An arginine projected from a β-strand at one side of this site, offering a binder both a positive charge and a long aliphatic stem, with a patch of leucines beside it. The target was the bacterial addiction module toxin RelE, and the binder was a nanobody. All structures and changes in binding described here were computed, and none was measured.

Target sequence: MTYRILYTEEAARRIGKLDKAVKERVGKAIKKLSEQPELGKRLTGLLSDRWSYRVGDWRILYKVKKNEVLILILTVGHRREVYDL

Starting nanobody: EVQLVESGGGLVQAGGSLRLFCAASGFTLSSYDVAWLRQAPGKRREWVAYIFSDGHTVDADSVRDRFTISRDNAKNTVSLQMNSLKPEDTAIYFCAAQRPPPDGYFFFLFQFDHWGQGTQVTVSS

Folding the sequences together gives this model.
Amino acid sequence: MTYRILYTEEAARRIGKLDKAVKERVGKAIKKLSEQPELGKRLTGLLSDRWSYRVGDWRILYKVKKNEVLILILTVGHRREVYDL
Amino acid sequence: EVQLVESGGGLVQAGGSLRLFCAASGFTLSSYDVAWLRQAPGKRREWVAYIFSDGHTVDADSVRDRFTISRDNAKNTVSLQMNSLKPEDTAIYFCAAQRPPPDGYFFFLFQFDHWGQGTQVTVSS
Repeated sequence: MTYRILYTEEAARRIGKLDKAVKERVGKAIKKLSEQPELGKRLTGLLSDRWSYRVGDWRILYKVKKNEVLILILTVGHRREVYDL
Repeated sequence: EVQLVESGGGLVQAGGSLRLFCAASGFTLSSYDVAWLRQAPGKRREWVAYIFSDGHTVDADSVRDRFTISRDNAKNTVSLQMNSLKPEDTAIYFCAAQRPPPDGYFFFLFQFDHWGQGTQVTVSS
């Protein structure tokens, strides 16, 4: 089952600033998540409805809307920056 | 000519409800995805609710369980029911429409083909 991917403006802006090689890896990761959204790590605490997927030193922060078959890409950034939201 | 027009804005007390409408003319809204976005003074515009052409919806966390987006294709309109309003919901609210991408998978919540002029919602304490 393939999930629809919605990009926030923040996520798209951050992805657009990535080096070409990193951007390609992030794009492949997002495609993989569209097929298997639970490959990431579910976050805890105040972020418990959010997921994080690692691509080298980078993290994709996202939400999975199972009933709607949707993934919302919230942001992409260096591992420390993503968790400081 | 192609046009989106918002209506239903106004002044309401905190805890109250308001229903916004977005009417399209010059094009058929049923084949479009539609979003409601808002912008408070001095802040970046943010999306609040999105409805796909097939009727699926997604809400922003800031309005979860308080706002409901719906469409009426027969009337060529989309609406936003806003309940439990808070002063921080005060903003100009815009409706915007975009065509679904040809592949149907990768959607952007900021690349809209048509925009309304906005309607003011003011929530007082």

Numbering runs sequentially along each chain, without an antibody scheme. In the starting model, the binder's CDR3 lay along that strand, with Tyr105, Phe107 and Leu109 making backbone hydrogen bonds to the stretch from target Ile5 to Tyr7. From CDR2, Phe52 rested on the arginine, Arg4, and on target Leu6 and Leu70, while Asp54 formed a salt bridge with Arg4. In the framework, Trp47 covered target Leu72 and Asp61 paired with target Arg50 and Lys63. Each mutant was built on and compared with the template, meaning the best design up to that point.

F52R with F106I was predicted to impair binding severely. Binder Phe52 had covered the leucine patch, and Phe106 had leaned on target Ile5 and Tyr7. The mutant could not be placed reliably. A new positive charge beside target Arg4 was a plausible cause, though the swaps were not separated.

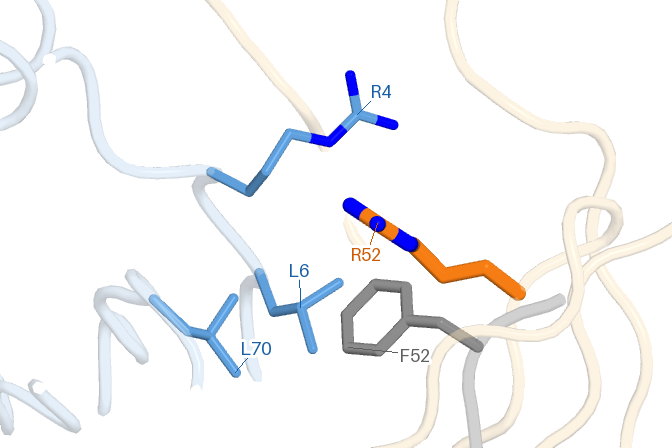
F52R near target Arg4, Leu6 and Leu70, with the old side chain gray, the new one orange and target residues blue. Each close-up shows one of several predicted models, with close polar atoms joined by dashes; the text goes by what most predictions agree on, which may be fewer bonds.

With D54Y, predicted affinity fell sharply. The swap removed the CDR2 carboxylate that had paired with target Arg4, and no dependable binding mode emerged. A bulky, neutral ring apparently could not stand in for that salt bridge.

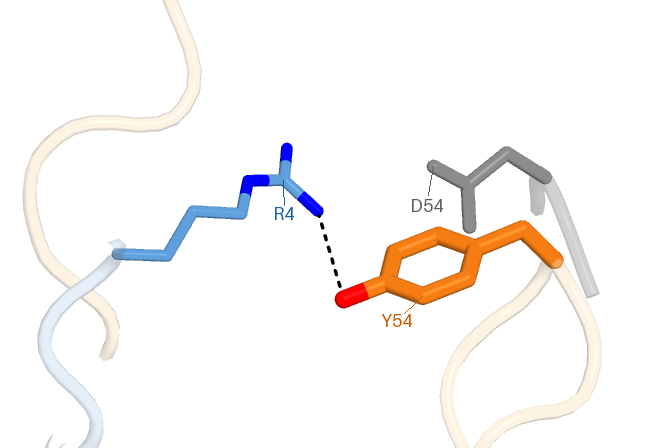
D54Y beside target Arg4.

F52W was expected to reduce affinity. Tryptophan kept the position aromatic, but the arrangement of the complex became uncertain. The indole may have been too large for the space over target Arg4, Leu6 and Leu70.

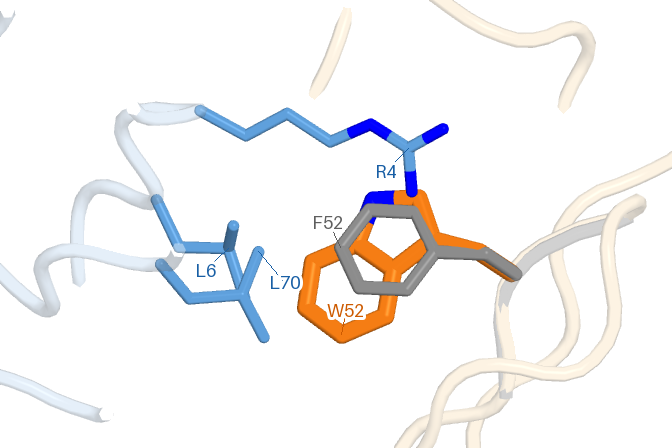
F52W laid onto the earlier design's pose, with target Arg4, Leu6 and Leu70.

F107Y was predicted to improve binding, and this mutant became the template. Like the phenylalanine before it, binder Tyr107 lay against target Arg4 and Leu6 and made backbone hydrogen bonds with Ile5 and Tyr7. The unchanged contacts did not explain the gain, although a hydroxyl might suit the polar surroundings of an arginine.

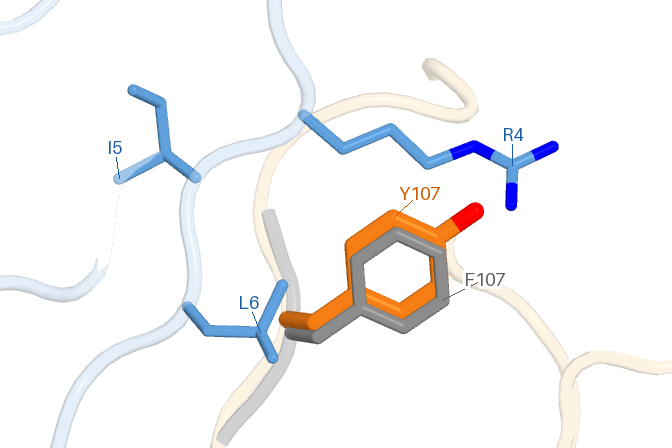
F107Y with target Arg4, Ile5 and Leu6.

F52Y lowered predicted affinity steeply. No trustworthy pose remained to compare with the old packing on target Arg4, Leu6 and Leu70. The hydroxyl may have been crowded or left without a partner near the leucines. The same small chemical change thus had opposite effects at binder positions 52 and 107.

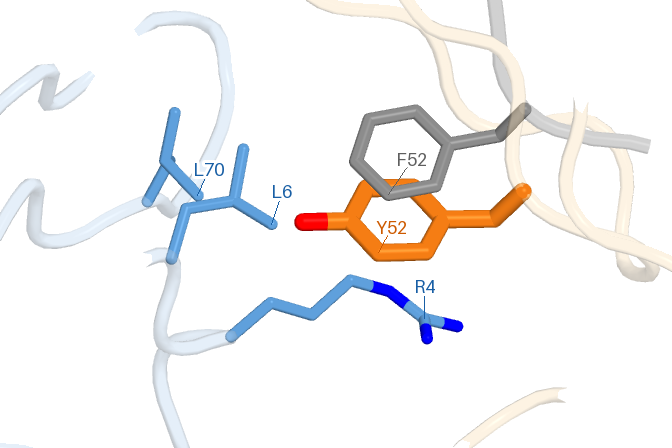
F52Y with target Arg4, Leu6 and Leu70.

F52P was expected to reduce affinity greatly, and the binder's placement was again unresolved. Proline removed the ring that had covered the target's leucines, and its constrained backbone could also have distorted CDR2.

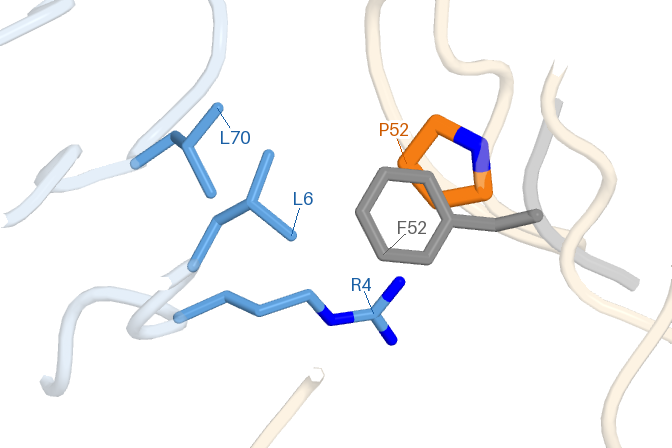
F52P near target Arg4, Leu6 and Leu70.

Predicted affinity fell with Y107R. The tyrosine's packing and backbone hydrogen bonds gave way to an arginine that only grazed target Ile5 and Tyr7. Binder Tyr50 gained a contact with target Leu6, evidently too little to compensate.

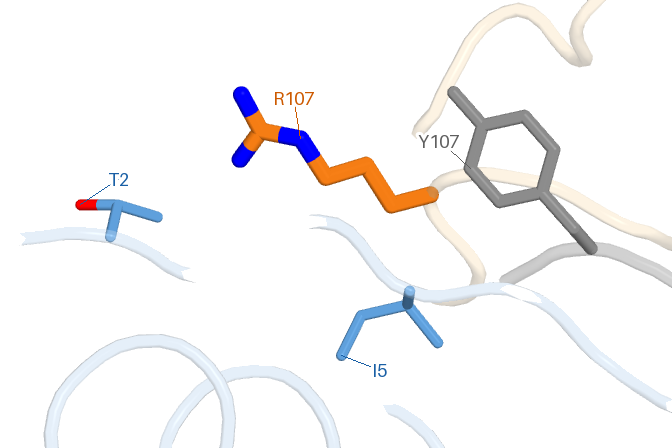
Y107R with target Thr2 and Ile5, the old binder laid onto the new pose.

Together, Y105T and F108M were expected to enhance affinity, and both entered the template. Binder Thr105 gave up the tyrosine's contact with target Thr2 but kept the backbone hydrogen bond to Ile5, while Met108 sat on target Tyr7 as phenylalanine had. Threonine's preference for extended backbones might have helped CDR3 pair with the strand, but neither swap could be credited alone.

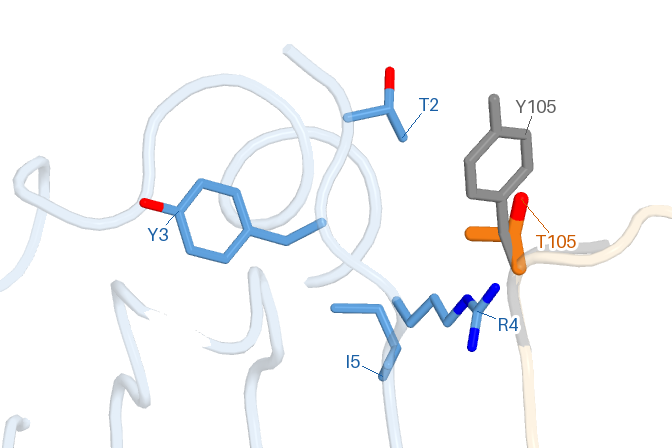
Y105T alongside target Thr2, Tyr3, Arg4 and Ile5.

F106S with M108F raised predicted affinity and was carried forward, returning position 108 to phenylalanine. Binder Ser106 only brushed target Ile5 and Tyr7, where the ring had packed, and Phe108 stayed on Tyr7. A salt bridge that the template had made between binder Arg45 and target Glu9 disappeared. These contacts did not account for the gain, but they suggested that a ring at 106 was dispensable.

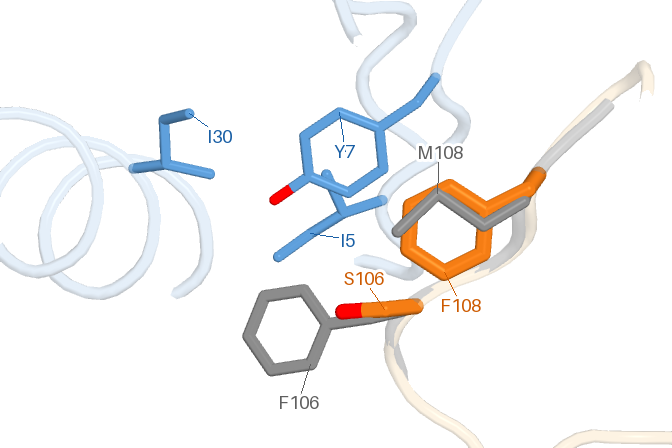
F106S and M108F with target Ile5, Tyr7 and Ile30.

On this template, Y107R was predicted to impair binding severely. This time the backbone hydrogen bonds and the contact with target Leu6 survived, but binder Arg107 put a positive charge near target Arg4, where the ring had rested. Binder Phe108 reached target Ala12, and Asp61 lost its packing against target Lys63. Loss of the ring fitted both Y107R results, with repulsion a likely extra cost here.

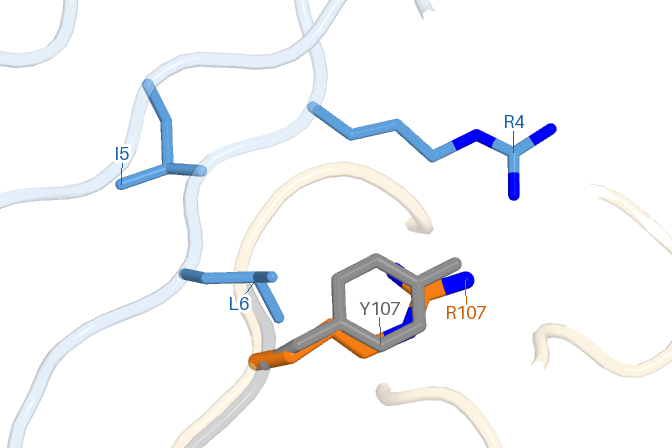
Y107R with target Arg4, Ile5 and Leu6.

Combining F52Y and D59E sent predicted affinity far down. In the template, binder Phe52 touched target Arg4 and Leu70, whereas Asp59 scarcely reached target Lys65. The mutant gave no reliable complex. Since F52Y alone had fared similarly, little could be concluded about D59E.

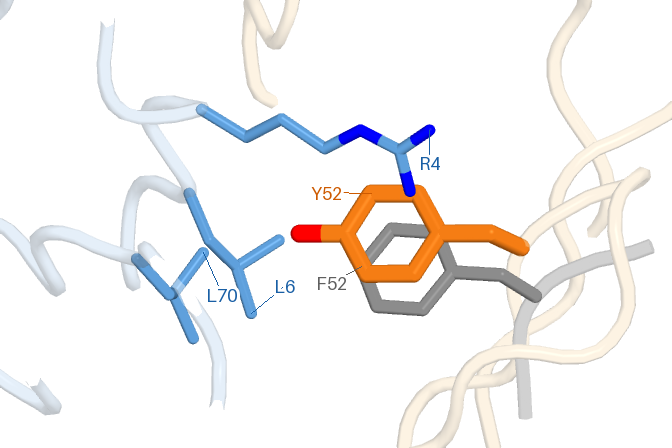
F52Y beside target Arg4, Leu6 and Leu70.

F52W, repeated on the current template, was expected to reduce affinity sharply. Binder Trp52 still met target Arg4 and Leu70, but contacts shifted elsewhere. Binder Tyr50, Val58 and Phe108 picked up target Leu6, Glu68 and Ala12, respectively, and Phe110 left target Thr8. The larger ring may have nudged the whole interface into a poorer fit.

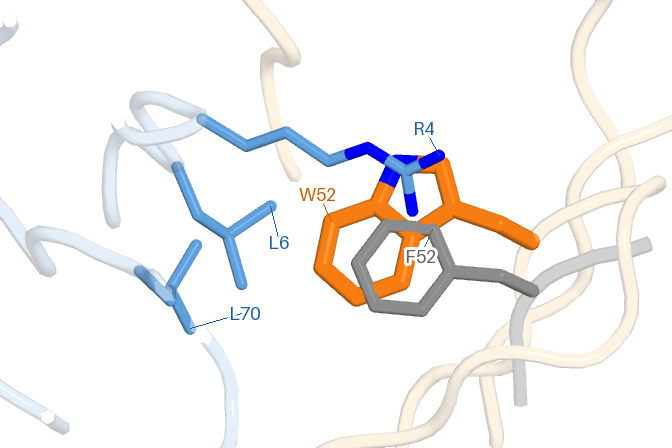
F52W with target Arg4, Leu6 and Leu70.

F110G was predicted to improve binding and joined the template. Binder Phe110 had covered target Thr8, Glu9 and Ala12, where the strand led into a helix, and glycine kept only a glancing contact with Glu9. However, binder Arg45 regained its salt bridge with Glu9, and Leu109 settled against target Thr8. Removing the ring, or freeing the backbone, probably let these residues come closer.

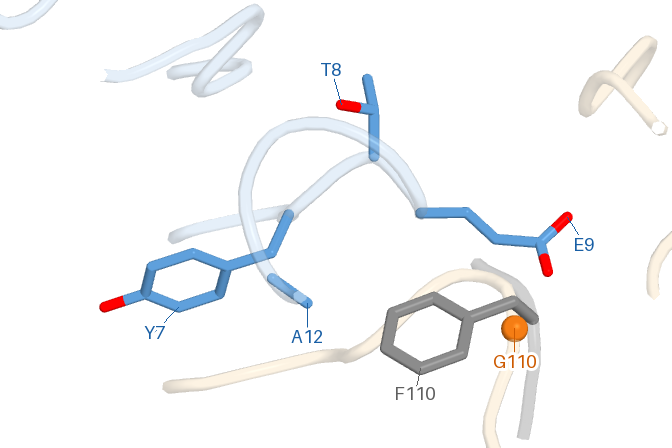
F110G with target Tyr7, Thr8, Glu9 and Ala12.

Predicted affinity fell steeply for F52W with S106V. Binder Val106 packed against target Tyr7, while Trp52 ceded target Leu6 to binder Tyr50. The binder also lost the packing of Trp47 on target Leu72 and of Asp61 on target Lys63, along with a hydrogen bond that Tyr107 had by then formed to target Arg4. This matched the earlier tryptophan results and left the valine's own effect unknown.

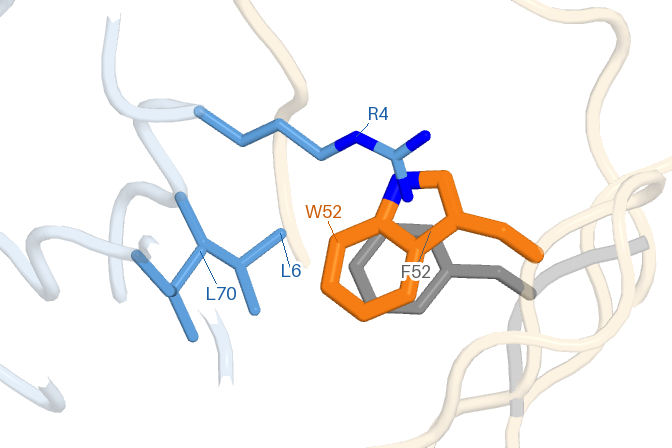
F52W near target Arg4, Leu6 and Leu70.

V58L with Y107D was predicted to impair binding greatly. Binder Val58 had nestled against target Lys65 and Leu70, and Tyr107 had both covered and hydrogen-bonded to target Arg4. With no credible pose for the mutant, the loss of that ring and crowding at 58 both remained possible explanations.

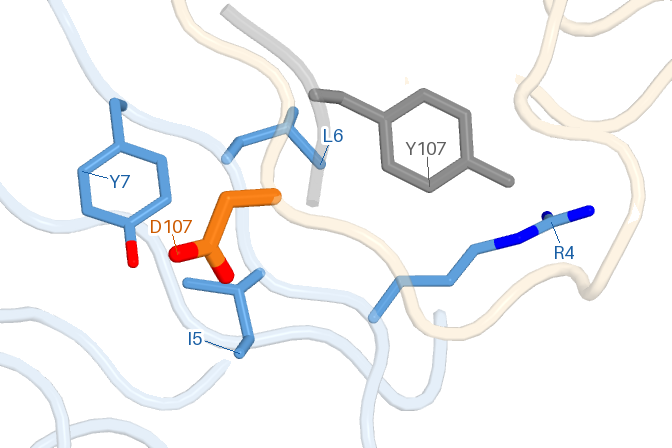
Y107D laid onto the earlier design's pose, with target Arg4, Ile5, Leu6 and Tyr7.

F52D with T105V was expected to reduce affinity by a wide margin. Binder Asp52 and Asp33 formed new salt bridges with target Arg4, and Val105 touched target Thr2 while keeping its backbone bond to Ile5. Yet position 52 no longer covered target Leu6 and Leu70, and binder Val58 and Asp61 lost contacts with the target's lysines. Extra charge pairing seemed a poor exchange for nonpolar packing, although the valine's share was not isolated.

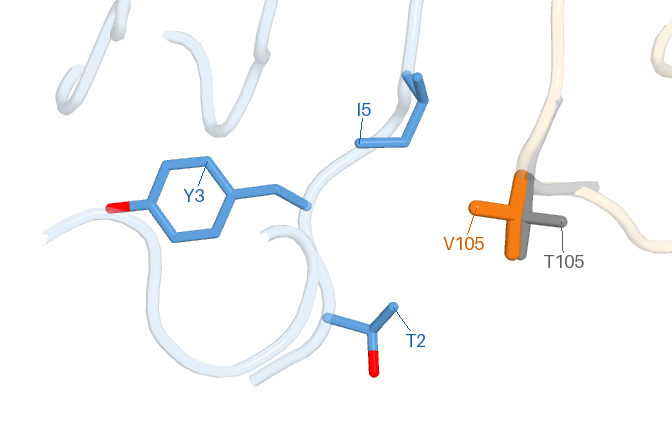
T105V with target Thr2, Tyr3 and Ile5.

The best design overall was the template reached with F110G. It carried Y105T, F106S, F107Y and F110G, its interface was modelled with confidence, and its predicted affinity was far above that of the start.

Final nanobody: EVQLVESGGGLVQAGGSLRLFCAASGFTLSSYDVAWLRQAPGKRREWVAYIFSDGHTVDADSVRDRFTISRDNAKNTVSLQMNSLKPEDTAIYFCAAQRPPPDGTSYFLGQFDHWGQGTQVTVSS

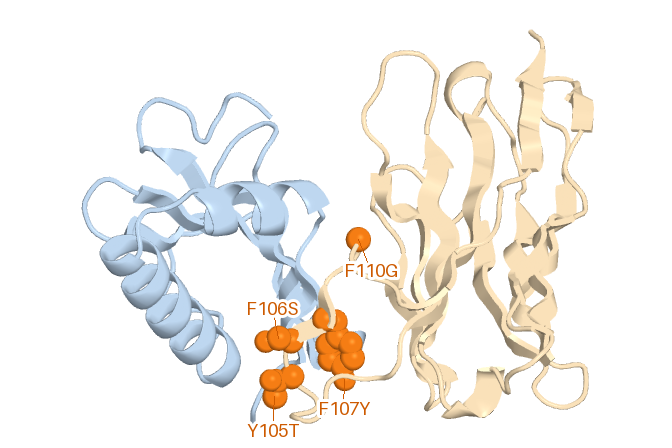
The whole final complex, with the target pale blue, the binder pale orange and side chains that differ from the start as orange spheres.

For this face of RelE, the predictions favored a CDR3 paired backbone to backbone with target Ile5 and Tyr7, and a binder that surrounded target Arg4 with Phe52, Asp54 and Tyr107. Position 52 did best with a plain phenyl ring that also covered the leucines, 54 with its negative charge, and 107 with an aromatic ring able to hydrogen-bond. Smaller residues suited binder positions 105, 106 and 110, though only the glycine at 110 was tested alone. Packing by binder Trp47, Val58, Phe108 and Leu109 and salt bridges from Arg45 and Asp61 completed the modelled interface. The predictions disfavored enlarging the ring at 52, making it polar or replacing it, as well as giving up the acid at 54 and placing a positive charge next to target Arg4.